Editing a minibinder against an RNA polymerase sigma subunit

The target, a Planctomycetota RNA polymerase sigma subunit, or possibly one domain of it: MPAPDELERLRERLMVLGAQQGNREAFSWLIDLYDRRLLYFVRRILGENDAALDVVQSVWLHVHRKLGKLKSPDAFRVWLYRIAHDQAVTELRRKSTRAAFADDADTSQVEDDANVDSSAFDNAELVHVALRDLSVDHRRVLTLRFLEDMSIEEIAEVIGQGSGTVKSRLHYAKLALRRRIEELTDE

The starting binder, 63 residues long: MKMTFEEIKKGLEAVLKMLEGVAESEKNPKLTKEEKKRNKELRETAWKMAKILLKKLDELIKQ

In silico complex, binder last:
């Protein structure tokens, strides 16, 4: 009935175009809209480590330099997440190389500390906990699909893989998520 | 004083057209100093209009 989604799309499009033309308030508005969402996504790739804040800062520096080259304001969100994805994957690879080179065999598994009282467990927290236990490949496609509401084609563009690969990955990621949720709730 | 959703939408679309026009003009690397100054003034005017309209939108959503 009212069209608040249409007006919010116009607002975002306006902010992207303004930021492309040097308006600092528009750029700040985009940071405020996406910063926490990007941090969550980057943490799903890197795991629970403190490099994620540095990666997100680096993403915004890259965006600041390259936003003027984005041809369509409507492509901003997918383009933003592609940059975040690529930088997070680069950091993940760097940490793997450093760990192997350091000859530090401290491969302590992340200990599963179920701090959640099972009688107070809610659906959002259940999904967040279940996501933690999935592979990086599953976590990233599920986050993009369900928290960012991206289509298969948009996810494919973000992670740089074919739509068929993304469709298959998402299928198996959903199954893995469901199985993990069932394990957490059967207890 | 109070604007409708449709009036705000039309205003924001007009601001978008102004900014898109400036962006199209600036694809020309041979812009004169006068054209660059006009584009800067148009961007400033467009953004000032946008801030007013977005404030009105936020007030309407609160209702």
């Amino acid at each position: 009935m009212p069209a608040p989604d249409e007006l919010e799309r116009l607002r975002e499009r306006l902010m992207v175009l303004g930021a492309q033309q040097g308006n600092r308030e528009a750029f700040s508005w985009l940071i405020d809209l996406y910063d926490r969402r990007l941090l969550y996504f980057v943490r799903r790739i890197l795991g629970e480590n403190d490099a994620a804040l540095d990666v997100v800062q680096s993403v915004w520096l890259h965006v600041h330099r390259k936003l003027g080259k984005l041809k369509s304001p409507d492509a901003f969100r997918v383009w933003l997440y592609r940059i975040a994805h690529d930088q997070a994957v680069t950091e993940l690879r760097r940490k793997s190389t450093r760990a192997a080179f350091a000859d530090d065999a401290d491969t302590s598994q992340v200990e599963d500390d179920a701090n959640v009282d099972s009688s107070a467990f809610d659906n959002a927290e259940l999904v967040h906990v279940a996501l933690r236990d999935l592979s990086v490949d599953h976590r990233r496609v599920l986050t993009l699909r369900f928290l960012e509401d991206m289509s298969i084609e948009e996810i494919a563009e973000v992670i740089g893989q074919g739509s068929g690969t993304v469709k298959s990955r998402l299928h198996y990621a959903k199954l893995a998520l469901r199985r993990r949720i069932e394990e957490l709730t059967d207890e | 004083m109070k604007m409708t959703f449709e009036e705000i939408k039309k205003g924001l679309e007009a601001v978008l057209k102004m900014l898109e026009g400036v962006a199209e003009s600036e694809k020309n690397p041979k812009l004169t100093k006068e054209e660059k100054k006009r584009n800067k003034e148009l961007r400033e005017t467009a953004w000032k209009m946008a801030k007013i309209l977005l404030k009105k939108l936020d007030e309407l959503i609160k209702q």

The site is a mostly helical stretch at the start of the target. Its hydrophobic Leu7, Leu10, Leu14, Met15 and Leu17 lie among charged residues such as Glu8, Arg11 and Arg13, with Gln21 and Asn23 toward the far end. Two binder helices rest against it.

All structures and effects here are computed, and real binding may differ. Each trial edits the best design so far, called the reference, and is compared with it.

What are L57F and K62A likely to do to binding? The binder's Leu57 touches the target's Leu7, while Lys62 has no steady partner. Prediction: likely enhance it. Phe57 spreads across the target's Pro4, Leu7, Glu8 and Arg11, and Ala62 stays clear. The broader ring is the plausible cause, though the edits are not separated. Both enter the reference.

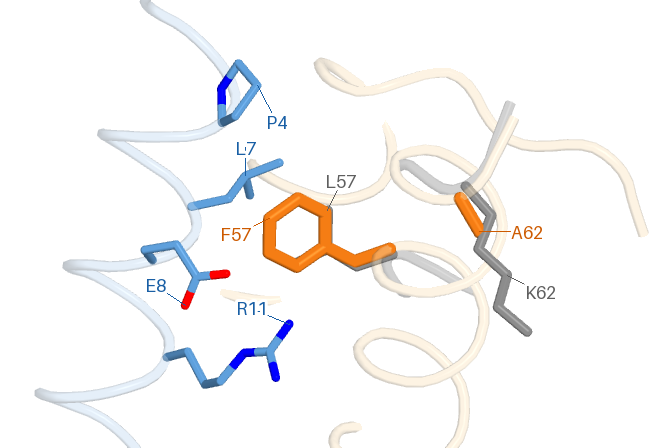
L57F and K62A near the target's Pro4, Leu7, Glu8 and Arg11, with old side chains gray, new ones orange and target residues blue. In every panel, a dashed line is a polar contact in that particular model; the discussion ignores those that don't recur across predictions.

Is the variant with V15M and D58Y predicted to bind better? The binder's Val15 grazes the target's Leu14, and Asp58 forms a salt bridge with the target's Arg11. Prediction: no, much worse. Met15 finds no lasting partner, Tyr58 offers Arg11 only a hydrogen bond, and Phe57 slips off Pro4 and Arg11. Losing the charge pair may be the main cost.

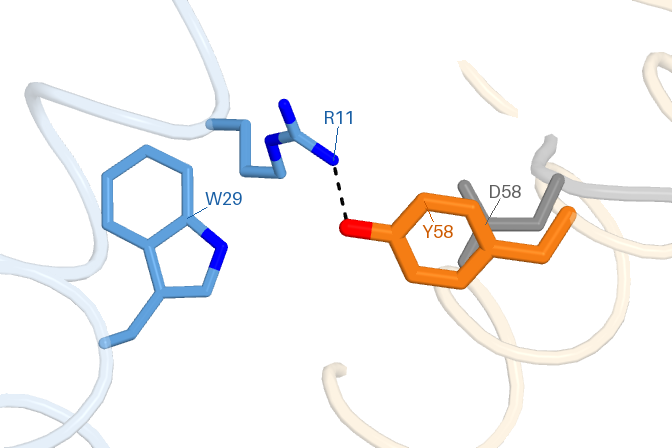
D58Y with the target's Arg11 and Trp29.

Briefly, what of F5Y with L16E? The binder's Phe5 rests on the target's Leu7, and Leu16 on its Arg13 and Leu14. Prediction: binding improves. Tyr5 keeps Leu7, reaches Pro2 and hydrogen bonds to the backbone of the target's Ala3. Glu16 lies against Leu10 and Leu14 and forms a salt bridge with Arg13. Either new polar link could explain the gain, and both edits are kept.

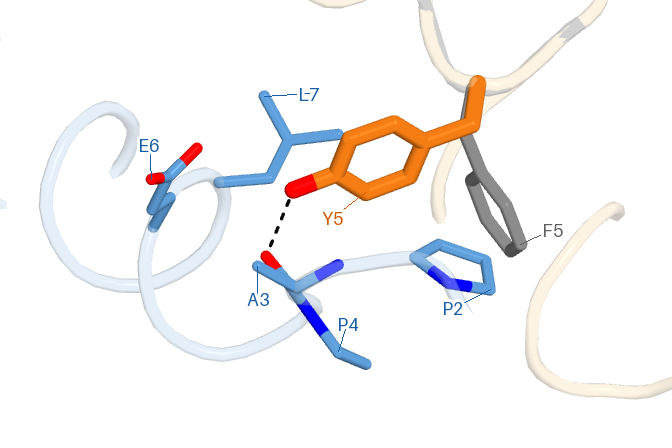
F5Y with the target's Pro2, Ala3, Pro4, Glu6 and Leu7.

How do L54E and F57L affect binding? The binder's Leu54 leans on the target's Arg11, and Phe57 covers its Leu7, Glu8 and Arg11. Prediction: very unfavourably. Glu54 touches the target's Met15 and pairs with Arg11, which loses its salt bridge to the binder's Asp58. Leu57 no longer reaches Glu8. The design seems to give up hydrophobic cover merely to exchange one salt bridge for another.

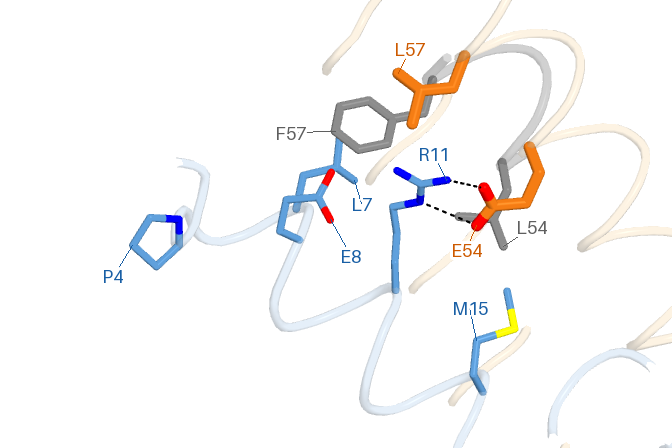
F57L and L54E with the target's Pro4, Leu7, Glu8, Arg11 and Met15.

If we introduce L54K, replacing that same leucine against the target's Arg11, does binding go down? Prediction: yes, it drops steeply. The binder has no reliable placement, so no new contacts can be read. Lysine may repel Arg11, but glutamate also fared badly here, suggesting that this position needs a hydrophobic side chain.

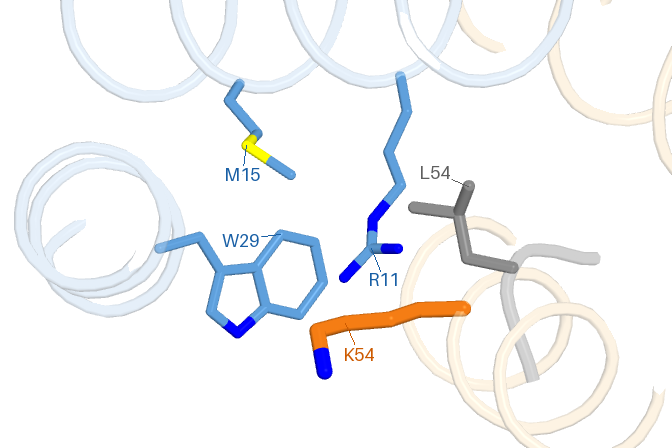
L54K with the target's Arg11, Met15 and Trp29.

What are R43D and F57M likely to do? The binder's Arg43 lies against the target's Gln21, and Phe57 against its Leu7, Glu8 and Arg11. Prediction: likely diminish binding greatly. Met57 keeps those partners, but the short Asp43 hardly reaches Gln21, and the binder's Leu19 loses its backbone hydrogen bond to that residue. A loosened hold on Gln21 could be responsible, as could the missing ring.

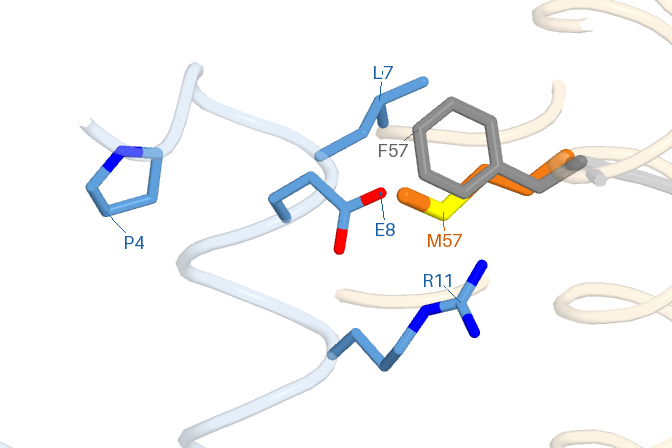
F57M with the target's Pro4, Leu7, Glu8 and Arg11.

Do E13Y and W47Y make a better predicted binder? The binder's Glu13 brushes the target's Leu10. Trp47 contacts the target's Met15, Asn23 and Ala26, with hydrogen bonds to Asn23 and Glu25. Prediction: no, a far worse one. Tyr13 settles on Leu10, which the binder's Glu16 leaves, while Tyr47 touches only Gly18 and Asn23. Either crowding at Leu10 or the changed ring at 47 might be the cause.

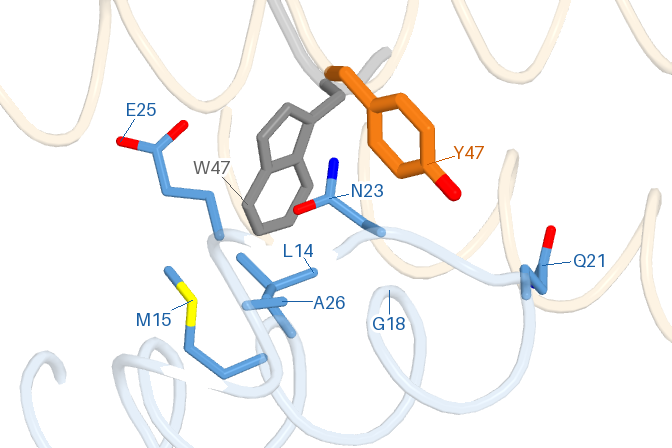
W47Y with the target's Leu14, Met15, Gly18, Gln21, Asn23, Glu25 and Ala26.

In short, what do I8K and L19F do? The binder's Ile8 skims the target's Leu7, while Leu19 touches its Leu17 and makes a backbone hydrogen bond with Gln21. Prediction: they severely impair binding. The modelled binder finds no dependable position. A charge near Leu7 or extra bulk near Gln21 could each disturb the fit.

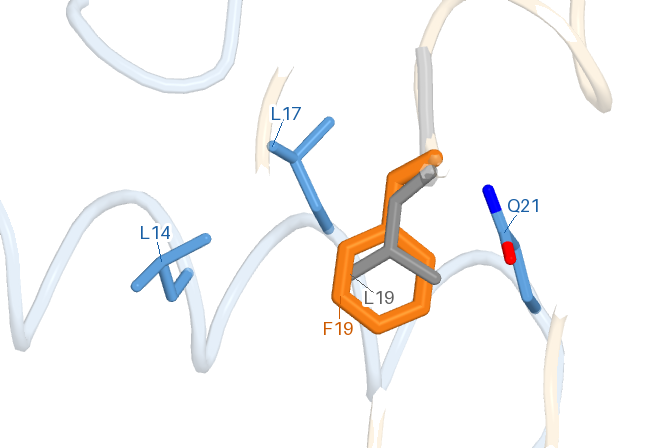
L19F with the target's Leu14, Leu17 and Gln21.

What is the effect of I61K, at a binder isoleucine that only just reaches the target's Glu8? Prediction: favourable, binding improves. Lys61 forms a salt bridge with Glu8. That pairing apparently outweighs both its closeness to the target's positive Arg11 and some lost packing along the binder's first helix. This edit, made alone, joins the reference.

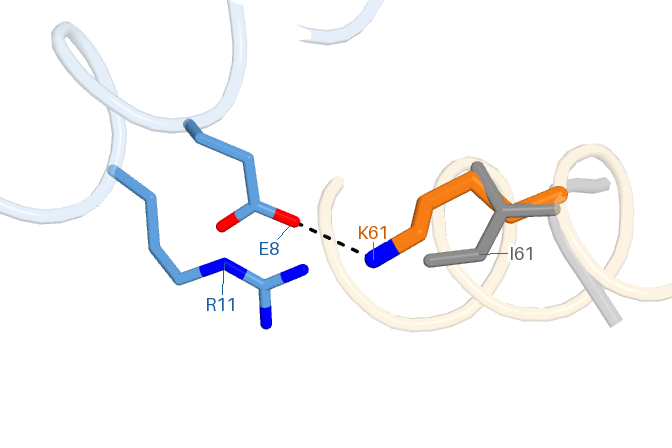
I61K with the target's Glu8 and Arg11.

Does binding go down with L19F and A23S? The binder's Leu19 has its backbone hydrogen bond with the target's Gln21, which Ala23 touches lightly. Prediction: yes, sharply. Ser23 remains marginal. Phe19 presses on the target's Leu14, Leu17 and Gln21, but the hydrogen bond is gone and the binder's Tyr5 shifts. The ring may pry the helix out of place, so touching more residues need not help.

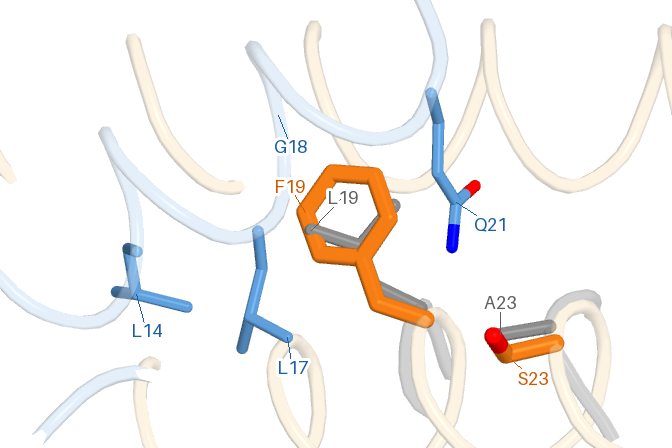
L19F and A23S with the target's Leu14, Leu17, Gly18 and Gln21.

What is likely to follow from L42N and W47M? The binder's Leu42 has no regular target contact, and Trp47 sits on the target's Met15, Asn23 and Ala26. Prediction: likely little change in binding. Asn42 stays away, and Met47 touches Gly18 and Asn23. Tyr47 had those same partners, so these contacts do not explain that trial's loss, and suspicion shifts toward E13Y. The reference stands.

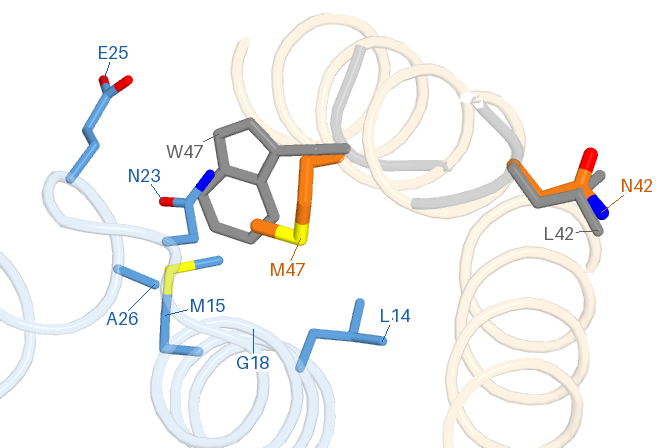
W47M and L42N with the target's Leu14, Met15, Gly18, Asn23, Glu25 and Ala26.

Is the variant carrying A23G and E34A predicted to be better? The binder's Ala23 grazes the target's Gln21, and Glu34 has no steady target partner. Prediction: no, comparable. Gly23 is just as peripheral and Ala34 stays out of contact, so probably little is at stake. Neither edit is kept.

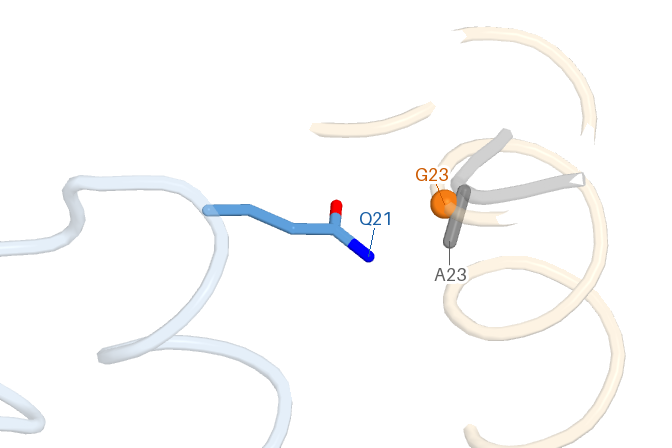
A23G with the target's Gln21.

Briefly, how about L54E alone, where the binder's leucine rests on the target's Arg11? Prediction: it badly impairs binding. Glu54 touches the target's Arg11 and Met15 and forms a salt bridge with Arg11, yet this single edit is enough for a large loss. With both charges faring poorly, the likely reason is that the position is sheltered, and removing water from a charged group costs more than a salt bridge repays.

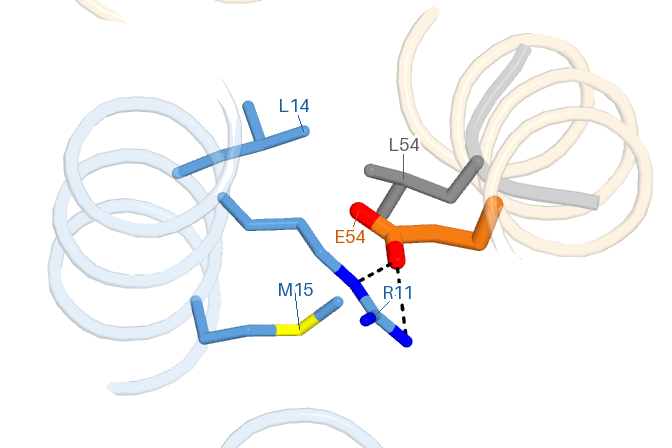
L54E with the target's Arg11, Leu14 and Met15.

How would we characterise M1S with W47M? The binder's Met1 sits in a loop without lasting target contact, and Trp47 meets the target's Met15, Asn23 and Ala26. Prediction: neutral, binding is about the same. Ser1 stays free, and Met47 again takes up Gly18 and Asn23. A flexible hydrophobic chain seems an adequate substitute for tryptophan, but the reference is unchanged.

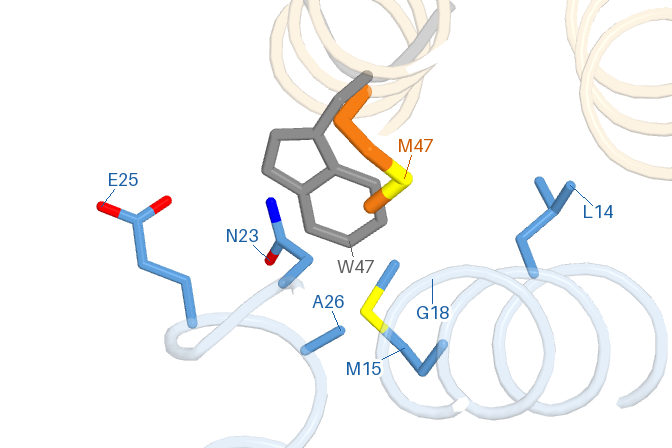
W47M with the target's Leu14, Met15, Gly18, Asn23, Glu25 and Ala26.

If we introduce E16W and D58E, does binding fall? The binder's Glu16 pairs with the target's Arg13 and touches its Leu14 and Leu17, while Asp58 pairs with its Arg11. Prediction: yes, it falls. Glu58 preserves its salt bridge. Trp16 contacts the target's Arg13, Leu14, Leu17 and Pro73 but cannot supply a charge. That lost pairing is the likelier cause, although the longer acid at 58 may contribute.

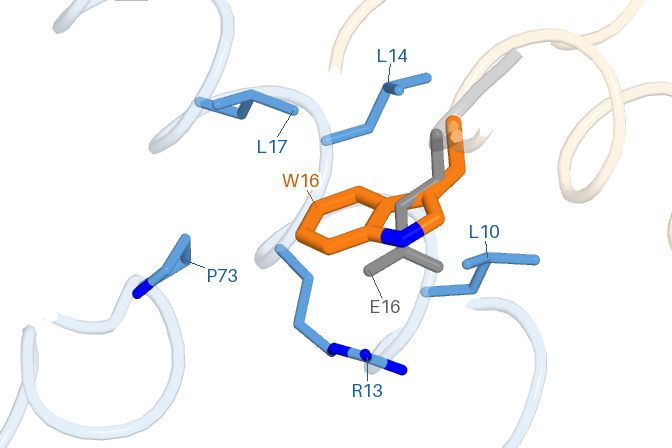
E16W with the target's Leu10, Arg13, Leu14, Leu17 and Pro73.

What is L42N alone likely to do, at a binder leucine with no steady target contact? Prediction: likely nothing much. Asn42 also stays off the target, presumably why it matters so little. The reference keeps leucine.

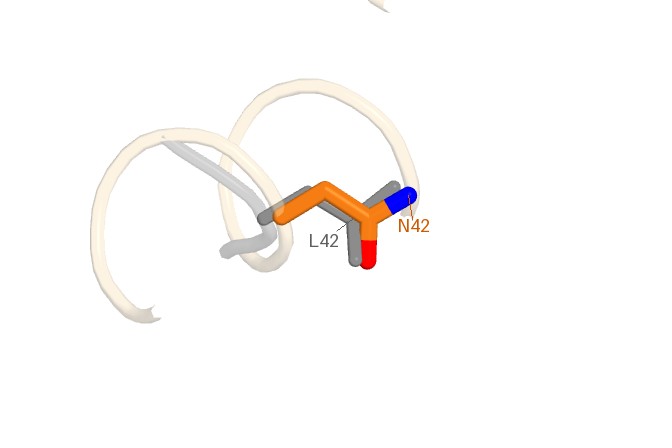
L42N, with no target residue near enough to draw.

Are L12F and L19H predicted to give a better binder? The binder's Leu12 nestles against the target's Leu10 and Leu14, and Leu19 makes the backbone hydrogen bond with its Gln21. Prediction: no, much worse. No trustworthy bound arrangement emerges. Both rings may fit poorly where leucines sat. Every ring tried at 19 accompanies a large loss, though always alongside another edit.

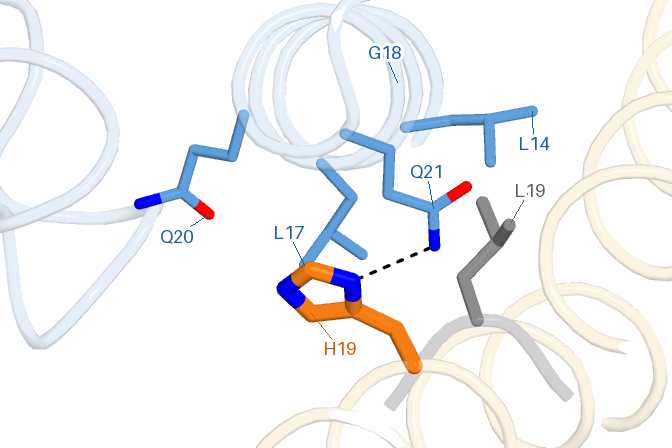
L19H with the target's Leu14, Leu17, Gly18, Gln20 and Gln21.

The best design overall is the reference reached with I61K, which also carries F5Y, L16E, L57F and K62A. It is predicted to bind far better than the start, with a confidently modelled interface.

Its sequence: MKMTYEEIKKGLEAVEKMLEGVAESEKNPKLTKEEKKRNKELRETAWKMAKILLKKFDELKAQ

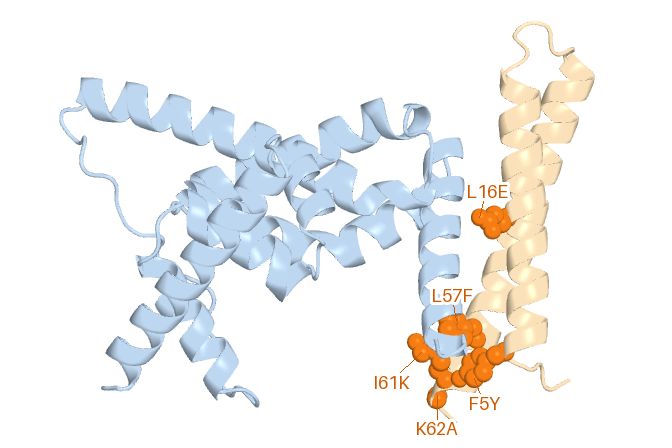
The final complex, with the target pale blue, the binder pale orange and side chains that differ from the start as orange spheres.

For this target, the predictions favor a hydrophobic centre edged with complementary charges. The binder's Leu54 belongs against the target's Arg11, and Phe57 across its Pro4, Leu7, Glu8 and Arg11. On the other helix, the favored designs keep Tyr5 by the target's Ala3 and Pro4, Leu12 on its Leu10 and Leu14, and Leu19 and the neighbouring helix's Arg43 at its Gln21. Binder position 47 accepts tryptophan or methionine.

Around that centre, the predictions favor acids at binder positions 16 and 58, facing the target's Arg13 and Arg11, and lysine at 61, facing its Glu8. The binder's Lys9 and Lys51, never varied, pair with the target's Glu6 and Glu25. The clearest thing to avoid is a charge at 54. Paired edits also argue, less firmly, against rings at 19, smaller side chains at 57 and aromatics in place of the acids at 16 and 58.